Client: The target is a YlbF family regulator from a Phycisphaeraceae bacterium, with this sequence: MGYANGRNRLWIGILTTMANTDEILRSATDLGKLIAKHKASIQLEDLVKRLRDDTDAQHILNDYNRQVQNISEKEQGGKPIEVEEKHQLEKLRAKLIQTPILRDFQMVQMDYLDLMRRVDEAIQSPITPPQPATVAEDGPLPNTNP

The starting design is an 86-residue minibinder: MSEEEKTEEEREREEMEIFLILSLLVLGVMVAAASNDDDDDSDATEDKIRQAISQLYDIIDEAGDDNPELKSQARLLIRQLRRYLR

Computed backbone of the complex, before any changes:
């Protein structure tokens, strides 16, 4: 007939301890907005836009990526990599380091991905309790120094 | 050459080198996606994005349990690329 009025207080108590899907999604949206305002996100977006307009840097990047792909395909095909191909890859890598926008990207990308890794850890920590990381470093040090 | 164990420093250097290679691959794709306002080029750009994502999944599968940081970085790169898909 009507609802069980005397029992609504018990269900209200249970419901106030649960998070619903809408609360989760709202918090995730707010987190995304904060991430987008972070210095690393802003710098990364700026670098991509600037690189779009920097034809010389694009050529250096594309030449490097092409040489990496060529070497990878030869390794997968079981073909030997020529000494000249390795030297060309090293030359292209040196050009990358000398190209400020590409060097800056590598630094900003490391900062951005470190931020995102930390965000993922912060999200996971309350869902999956952290475990002590004490086991792996118990081995003895080698006594045979050079 | 033989079965000698890599040092922690050698492993970290190798993972950083692989990360830099993957990061530069991802950068090339992001720049192509950011430049794309043409519908004909949009299909080719989307194919390149999906190919890069497939390569990153292959890296994750090959890395095994010994390279958890490389796996984590590859997953984050995949997330970056997906922002450009429709």
């Amino acid at each position: 007939m009507g609802y069980a009025n005397g029992r609504n207080r018990l269900w209200i108590g249970i419901l106030t301890t649960m998070a619903n899907t809408d609360e989760i999604l709202r918090s995730a949206t707010d987190l995304g907005k904060l991430i987008a305002k972070h210095k690393a996100s802003i710098q990364l977006e700026d670098l991509v836009k600037r690189l779009r307009d920097d034809t010389d840097a694009q050529h250096i990047l594309n030449d490097y990526n092409r040489q990496v792909q060529n070497i990878s395909e030869k390794e997968q095909g079981g073909k030997p990599i020529e000494v000249e191909e390795k030297h060309q890859l090293e030359k292209l890598r040196a050009k990358l380091i000398q190209t400020p926008i590409l060097r800056d990207f590598q630094m900003v990308q490391m900062d951005y991905l470190d931020l995102m890794r930390r965000v993922d850890e912060a999200i996971q920590s309350p869902i999956t309790p952290p475990q002590p990381a004490t086991v792996a470093e118990d081995g003895p040090l080698p006594n045979t120094n050079p | 050459m033989s079965e000698e164990e890599k040092t922690e420093e050698e492993r970290e250097r190798e993972e950083m080198e692989i990360f830099l290679i993957l990061s530069l691959l991802v950068l090339g794709v992001m720049v192509a996606a950011a430049s794309n306002d043409d519908d004909d080029d949009s299909d080719a750009t989307e194919d390149k994005i999906r190919q890069a994502i497939s390569q990153l999944y292959d890296i994750i599968d090959e890395a095994g349990d010994d390279n958890p940081e490389l796996k984590s970085q590859a997953r984050l790169l995949i997330r970056q690329l997906r922002r450009y898909l429709r």

Where does it sit on the target?

Consultant: On a helical surface, where hydrophobic target residues such as Leu51, Leu61, Phe105 and Leu113 lie among charged ones such as Glu45, Arg52, Arg93 and Asp120. The binder meets it with helices 1 and 3. All structures and outcomes here come from comparing computed models of the interface, not from measurement.

Client: Would you expect Met16Leu with Val31Thr to help this binder engage the target?

Consultant: No, it should greatly hinder engagement, so the starting design remains the reference, meaning the best so far and the base for further swaps. In binder helix 1, Met16 rests against target Met110, and Val31 against target Leu51, Arg52 and Gln58. The mutant has no reliable placement on the target. Threonine may put a hydroxyl where a methyl fits better, but either swap could be responsible.

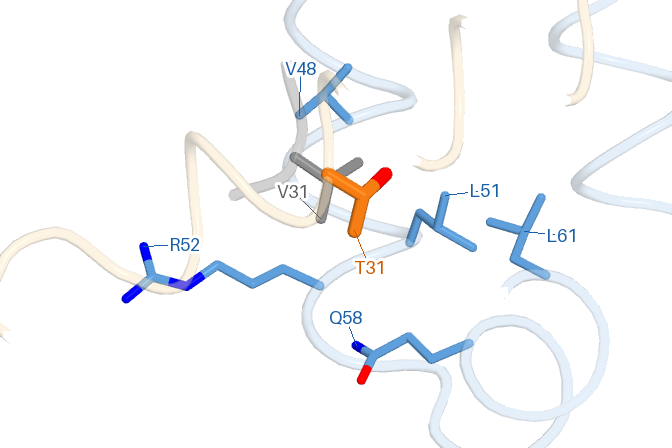
Val31Thr, with the old side chain gray, the new one orange, and target residues including Leu51, Arg52 and Gln58 blue. Here and below, any dashes link polar atoms that lie close in one sampled model; only those that persist from model to model count as bonds in the text.

Client: Is the mutant with Leu27Phe and Ser35Glu worse at binding than the reference?

Consultant: Yes, it is predicted to be far worse. Along binder helix 1, Leu27 nestles against target Leu51, Leu61 and Phe105, while Ser35 touches target Arg52. Phenylalanine might crowd that hydrophobic patch, but the mutant's position is too uncertain to tell, and the glutamate's effect cannot be separated.

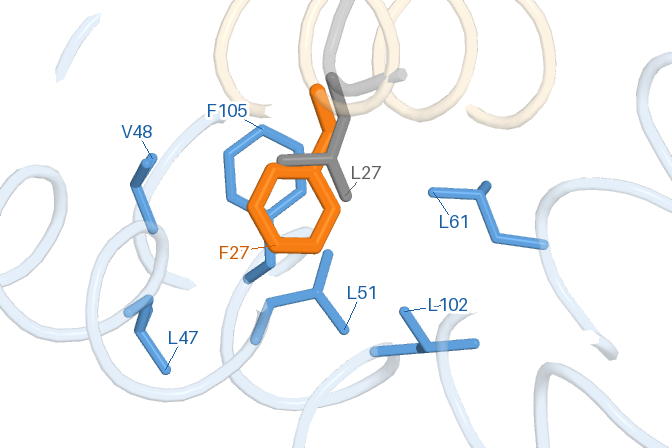
Leu27Phe beside target Leu51, Leu61 and Phe105.

Client: What is the expected outcome of Gly28Phe?

Consultant: Binding is likely to be severely impaired. Binder Gly28, in helix 1, only grazes target Leu61 and Asn65. Phenylalanine finds no lasting partner, and the binder shifts: its Leu20 leaves target Gln106, and its Leu24 leaves target Leu61 and Tyr64. Having no side chain here probably lets the helix lie close.

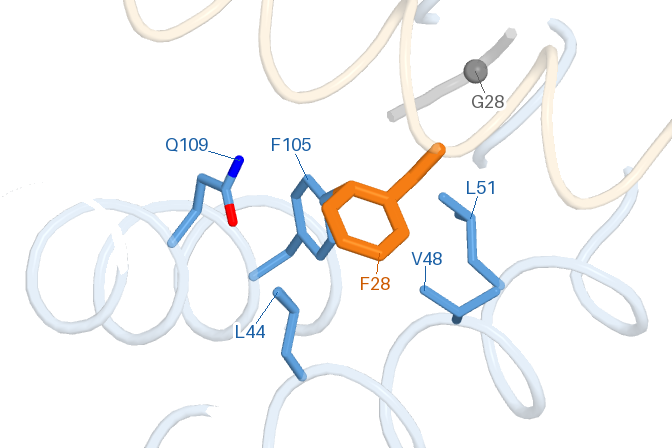
Gly28Phe, with the old binder overlaid on the new pose, near target Val48, Leu51 and Phe105.

Client: Would you expect Leu24Val to help?

Consultant: No, it should hinder engagement badly. Leu24, in binder helix 1, lies against target Leu61 and Tyr64, with a backbone hydrogen bond to target Asn65. Valine keeps that bond and meets target Tyr64 and Leu96, but loses Leu61, perhaps because it is shorter and branches near the backbone. Elsewhere, binder Leu76 loses target Leu113, and a new salt bridge from binder Asp37 to target Arg52 does not compensate.

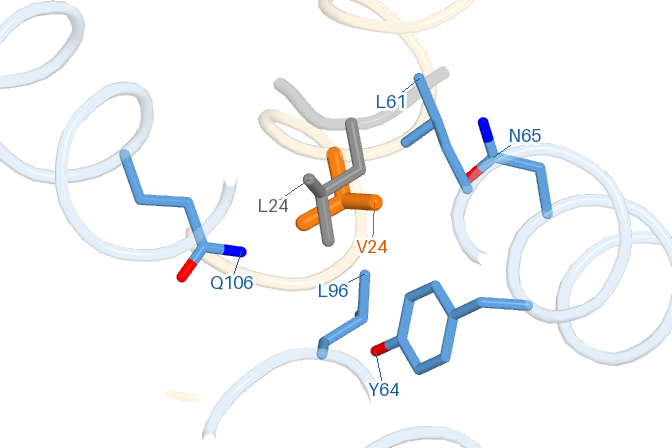
Leu24Val among target Leu61, Tyr64, Asn65 and Leu96.

Client: Is the Phe19Asp mutant a worse binder than the reference?

Consultant: Yes, much worse in the prediction. Phe19, in binder helix 1, covers target Met110 and Leu113. With aspartate the binder sits differently, the new side chain forming a hydrogen bond to target Tyr64 and a salt bridge to target Arg93. A charge presumably suits the original greasy patch poorly, and new polar contacts need not mean a better interface.

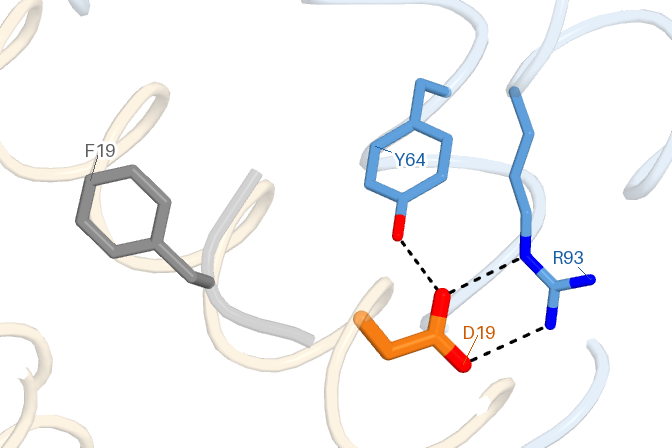
Phe19Asp, with the old binder overlaid on the new pose, beside target Tyr64 and Arg93.

Client: What should I expect from Val31Ala?

Consultant: Likely a large loss of binding relative to the reference. Alanine lacks the branches with which binder Val31 reaches target Leu51, Arg52 and Gln58, and no dependable arrangement of the complex emerges. As a lone swap, it suggests that valine's nonpolar bulk helps anchor helix 1.

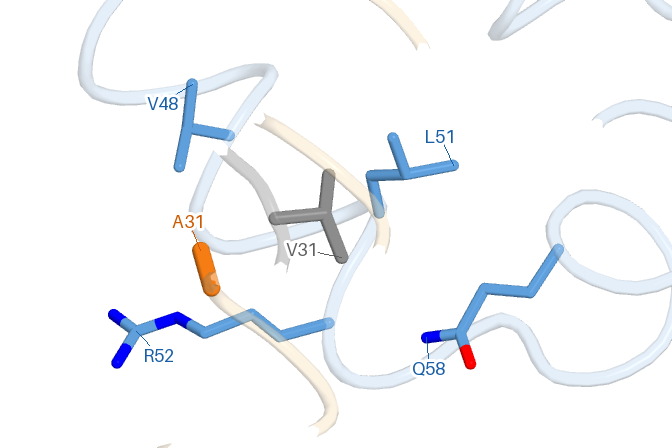
Val31Ala facing target Val48, Leu51, Arg52 and Gln58.

Client: Would Val31Gln with Leu76Trp help engagement?

Consultant: No, it should hinder it severely. Glutamine makes binder position 31 longer and polar, while tryptophan adds bulk in helix 3, where Leu76 fits against target Leu113, Met116 and Arg117. The mutant cannot be placed with confidence. That agrees with position 31 being sensitive, so it says little about tryptophan alone.

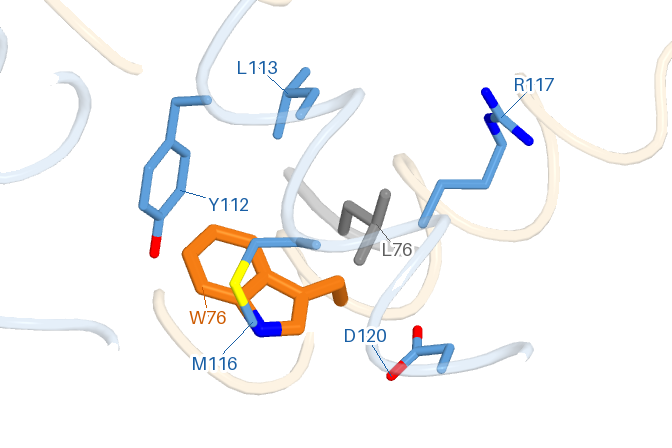
Leu76Trp, with the mutant overlaid on the earlier design's pose, near target Leu113, Met116 and Arg117.

Client: Is the Leu24Phe mutant worse at binding than the reference?

Consultant: No, it is predicted to be better, and it becomes the reference. Phenylalanine retains leucine's contacts with target Leu61, Tyr64 and Asn65, and extends to target Leu96, Leu102 and Phe105. The broad ring appears to fill a hydrophobic pocket that leucine only partly occupies.

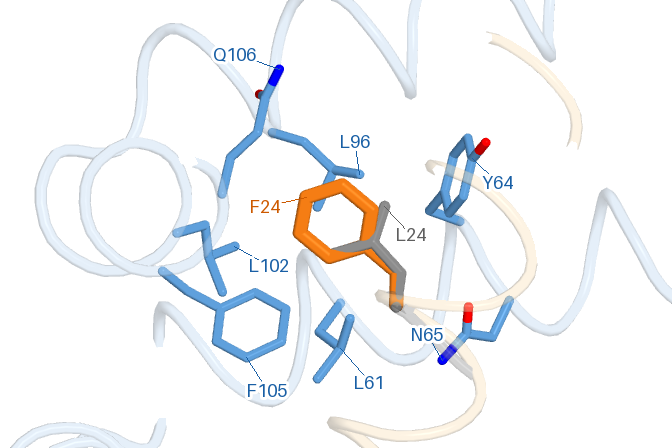
Leu24Phe among target Leu61, Tyr64, Leu96, Leu102 and Phe105.

Client: What is the expected outcome of Leu20Glu with Glu69Arg?

Consultant: Binding is likely improved, and both swaps join Phe24 in the reference. In binder helix 1, Leu20 simply leans on target Gln106. Glutamate hydrogen-bonds to it, and also lies along target Arg93 and forms a salt bridge there, although binder Met30 loses target Phe105. Binder position 69, in helix 3, has no persistent target contact before or after. Matching the polar edge with glutamate is the plausible explanation, but neither swap is assessed alone.

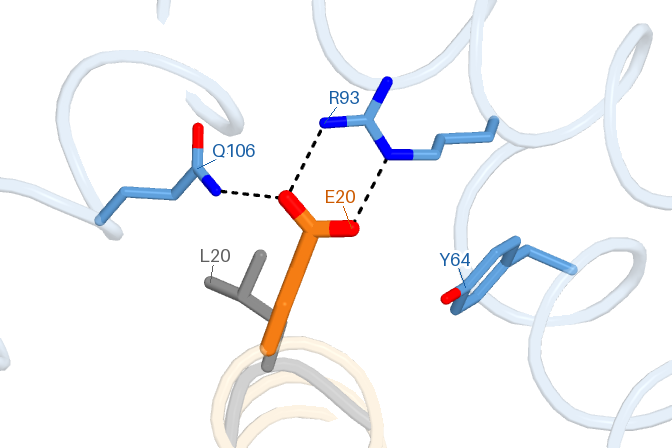
Leu20Glu beside target Tyr64, Arg93 and Gln106.

Client: Would you expect Gln73Asn to help?

Consultant: No, predicted engagement seems unaffected, and the reference stands. Neither amide at this position in binder helix 3 holds a contact with the target, so shortening it probably matters little.

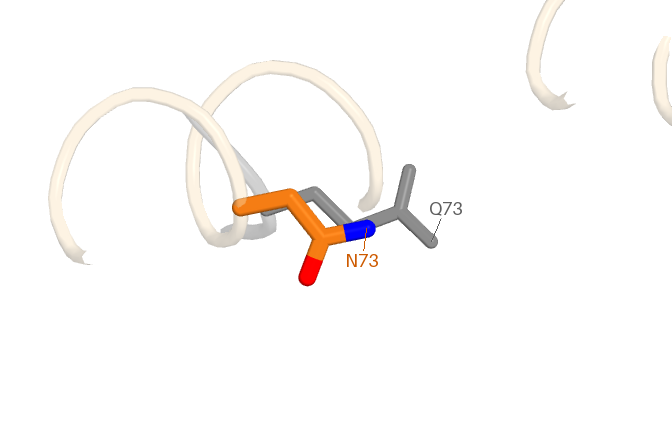
Gln73Asn, with no target residue near enough to draw.

Client: Is the mutant with Ser35Ala and Tyr84Arg worse at binding?

Consultant: No, it is predicted to be about equivalent, and neither swap is kept. Alanine loosens binder Ser35's contact with target Arg52. In binder helix 3, Tyr84 hardly reaches target Glu45, whereas arginine forms a salt bridge with it. The effects may cancel, or both may be small, as binder Arg83 already pairs with that glutamate.

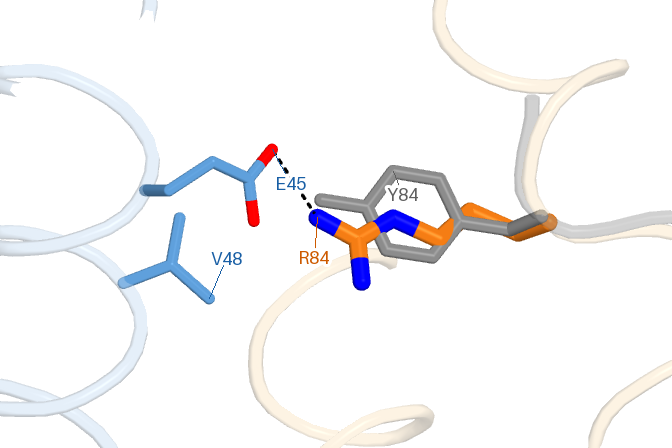
Tyr84Arg near target Glu45 and Val48.

Client: How should Phe19Leu with Ile21Gln compare with the reference?

Consultant: Binding is likely comparable, so the reference is unchanged. In binder helix 1, leucine gives up Phe19's contact with target Leu113, while glutamine touches target Val68 as Ile21 does. Binder Ser23 also parts from target Phe105. The ring at 19 thus seems dispensable here, which suggests that aspartate's problem is its charge more than the missing ring.

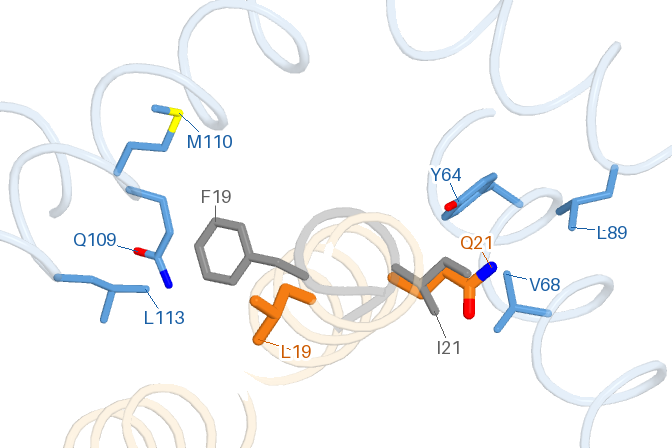
Ile21Gln and Phe19Leu, with target residues including Val68, Met110 and Leu113.

Client: Would Leu27Met with Leu77Val help the binder engage?

Consultant: No, engagement should be much the same, and neither is carried forward. Methionine preserves binder Leu27's contacts and adds target Leu102, perhaps because a flexible chain adapts to the patch. In helix 3, valine only brushes target Leu113, on which binder Leu77 rests. Binder Met30 regains target Phe105, but binder Phe19, Glu20 and Ser23 lose their respective links to target Leu113, Gln106 and Phe105. Gains and losses may balance.

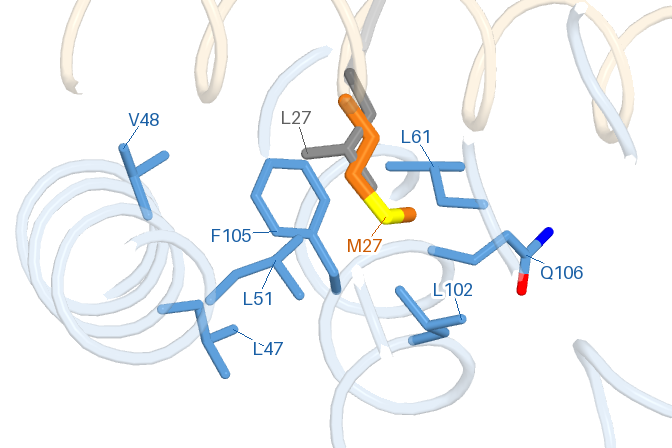
Leu27Met among target Leu51, Leu61, Leu102 and Phe105.

Client: Is the Phe24Ile mutant worse at binding than the reference?

Consultant: Yes, it is predicted to be far worse, so binder Phe24 stays. Isoleucine still meets target Tyr64, Asn65, Leu96 and Gln106, but loses target Leu61, Leu102 and Phe105. Binder Met30 replaces binder Ser23 against that phenylalanine. Like valine, isoleucine branches near the backbone and misses target Leu61, so the pocket seems to need reach and shape as well as hydrophobicity.

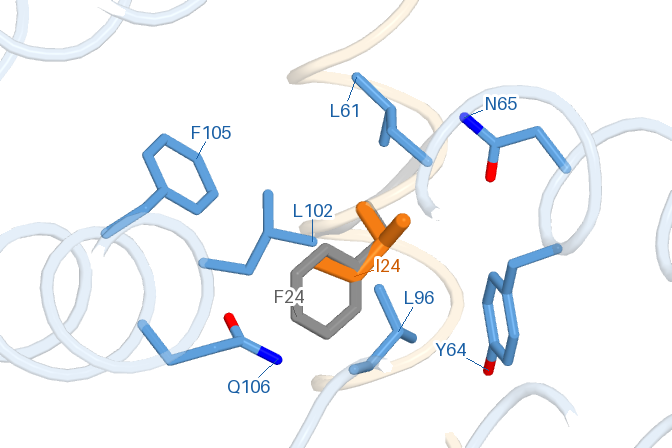
Phe24Ile with target Leu61, Tyr64, Leu96, Leu102 and Phe105.

Client: What outcome do you expect for Phe24Tyr with Ala34Gln?

Consultant: Binding is likely comparable to the reference, which stays in place. Tyrosine keeps the ring's contacts and adds a hydrogen bond to the backbone of target Leu102. Farther along binder helix 1, Ala34 skims target Val48 and Arg52, while glutamine settles against Val48. These additions bring no clear benefit, possibly because burying polar groups costs about what they return.

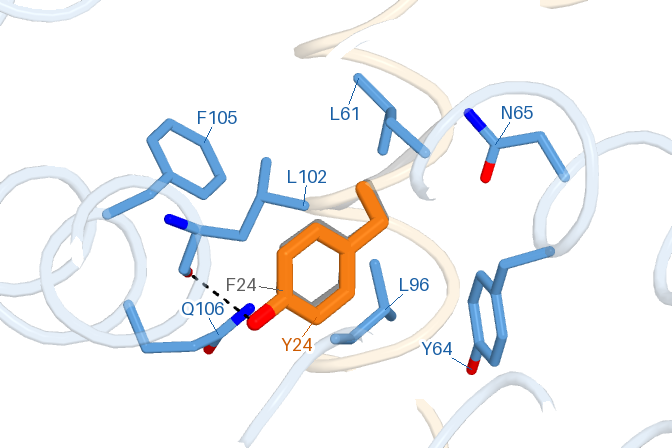
Phe24Tyr beside target Leu61, Tyr64, Leu102 and Phe105.

Client: Would you expect Arg79Lys to help?

Consultant: No, modelled engagement is essentially unchanged, and arginine stays. Both side chains form a salt bridge from binder helix 3 to target Asp120, so either positive group appears to serve.

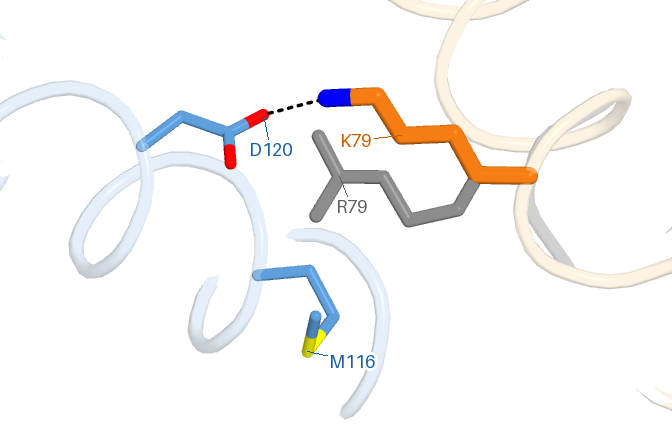
Arg79Lys near target Met116 and Asp120.

Client: Which design is best overall?

Consultant: The one carrying Leu20Glu, Leu24Phe and Glu69Arg. It is predicted to bind far better than the start, with a confidently modelled interface. Its sequence is: MSEEEKTEEEREREEMEIFEILSFLVLGVMVAAASNDDDDDSDATEDKIRQAISQLYDIIDEAGDDNPRLKSQARLLIRQLRRYLR

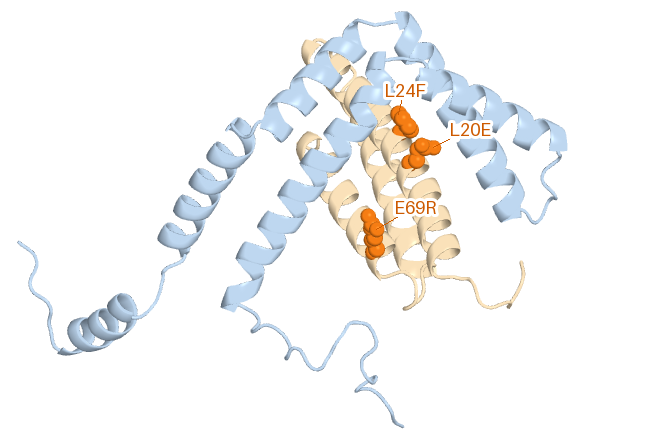
The whole final complex, with the target pale blue, the binder pale orange, and the side chains changed by Leu20Glu, Leu24Phe and Glu69Arg as orange spheres.

Client: So what does this target want from a binder?

Consultant: The predictions favor a closely fitting hydrophobic face on helix 1. They prefer an aromatic ring at binder position 24, reaching target Leu61, Leu102 and Phe105, with leucine or methionine at 27, glycine at 28 and valine at 31. At the edge, they appear to favor glutamate at binder position 20, facing target Arg93 and Gln106, though that evidence comes paired with Glu69Arg.

On helix 3, the favored design rests Leu76 and Leu77 against target Leu113, hydrogen-bonds Gln80 to target Gln109, and sets positive charges at 79 and 83 opposite target Asp120 and Glu45. How much each contributes remains open.

In the binder, the predictions argue against valine or isoleucine at 24, a bulky ring at 28, aspartate at 19 and alanine at 31. Polar residues at 31 and phenylalanine at 27 are also suspect, though seen only alongside other swaps. An extra salt bridge or hydrogen bond does not reliably improve predicted binding, so the hydrophobic fit deserves attention first.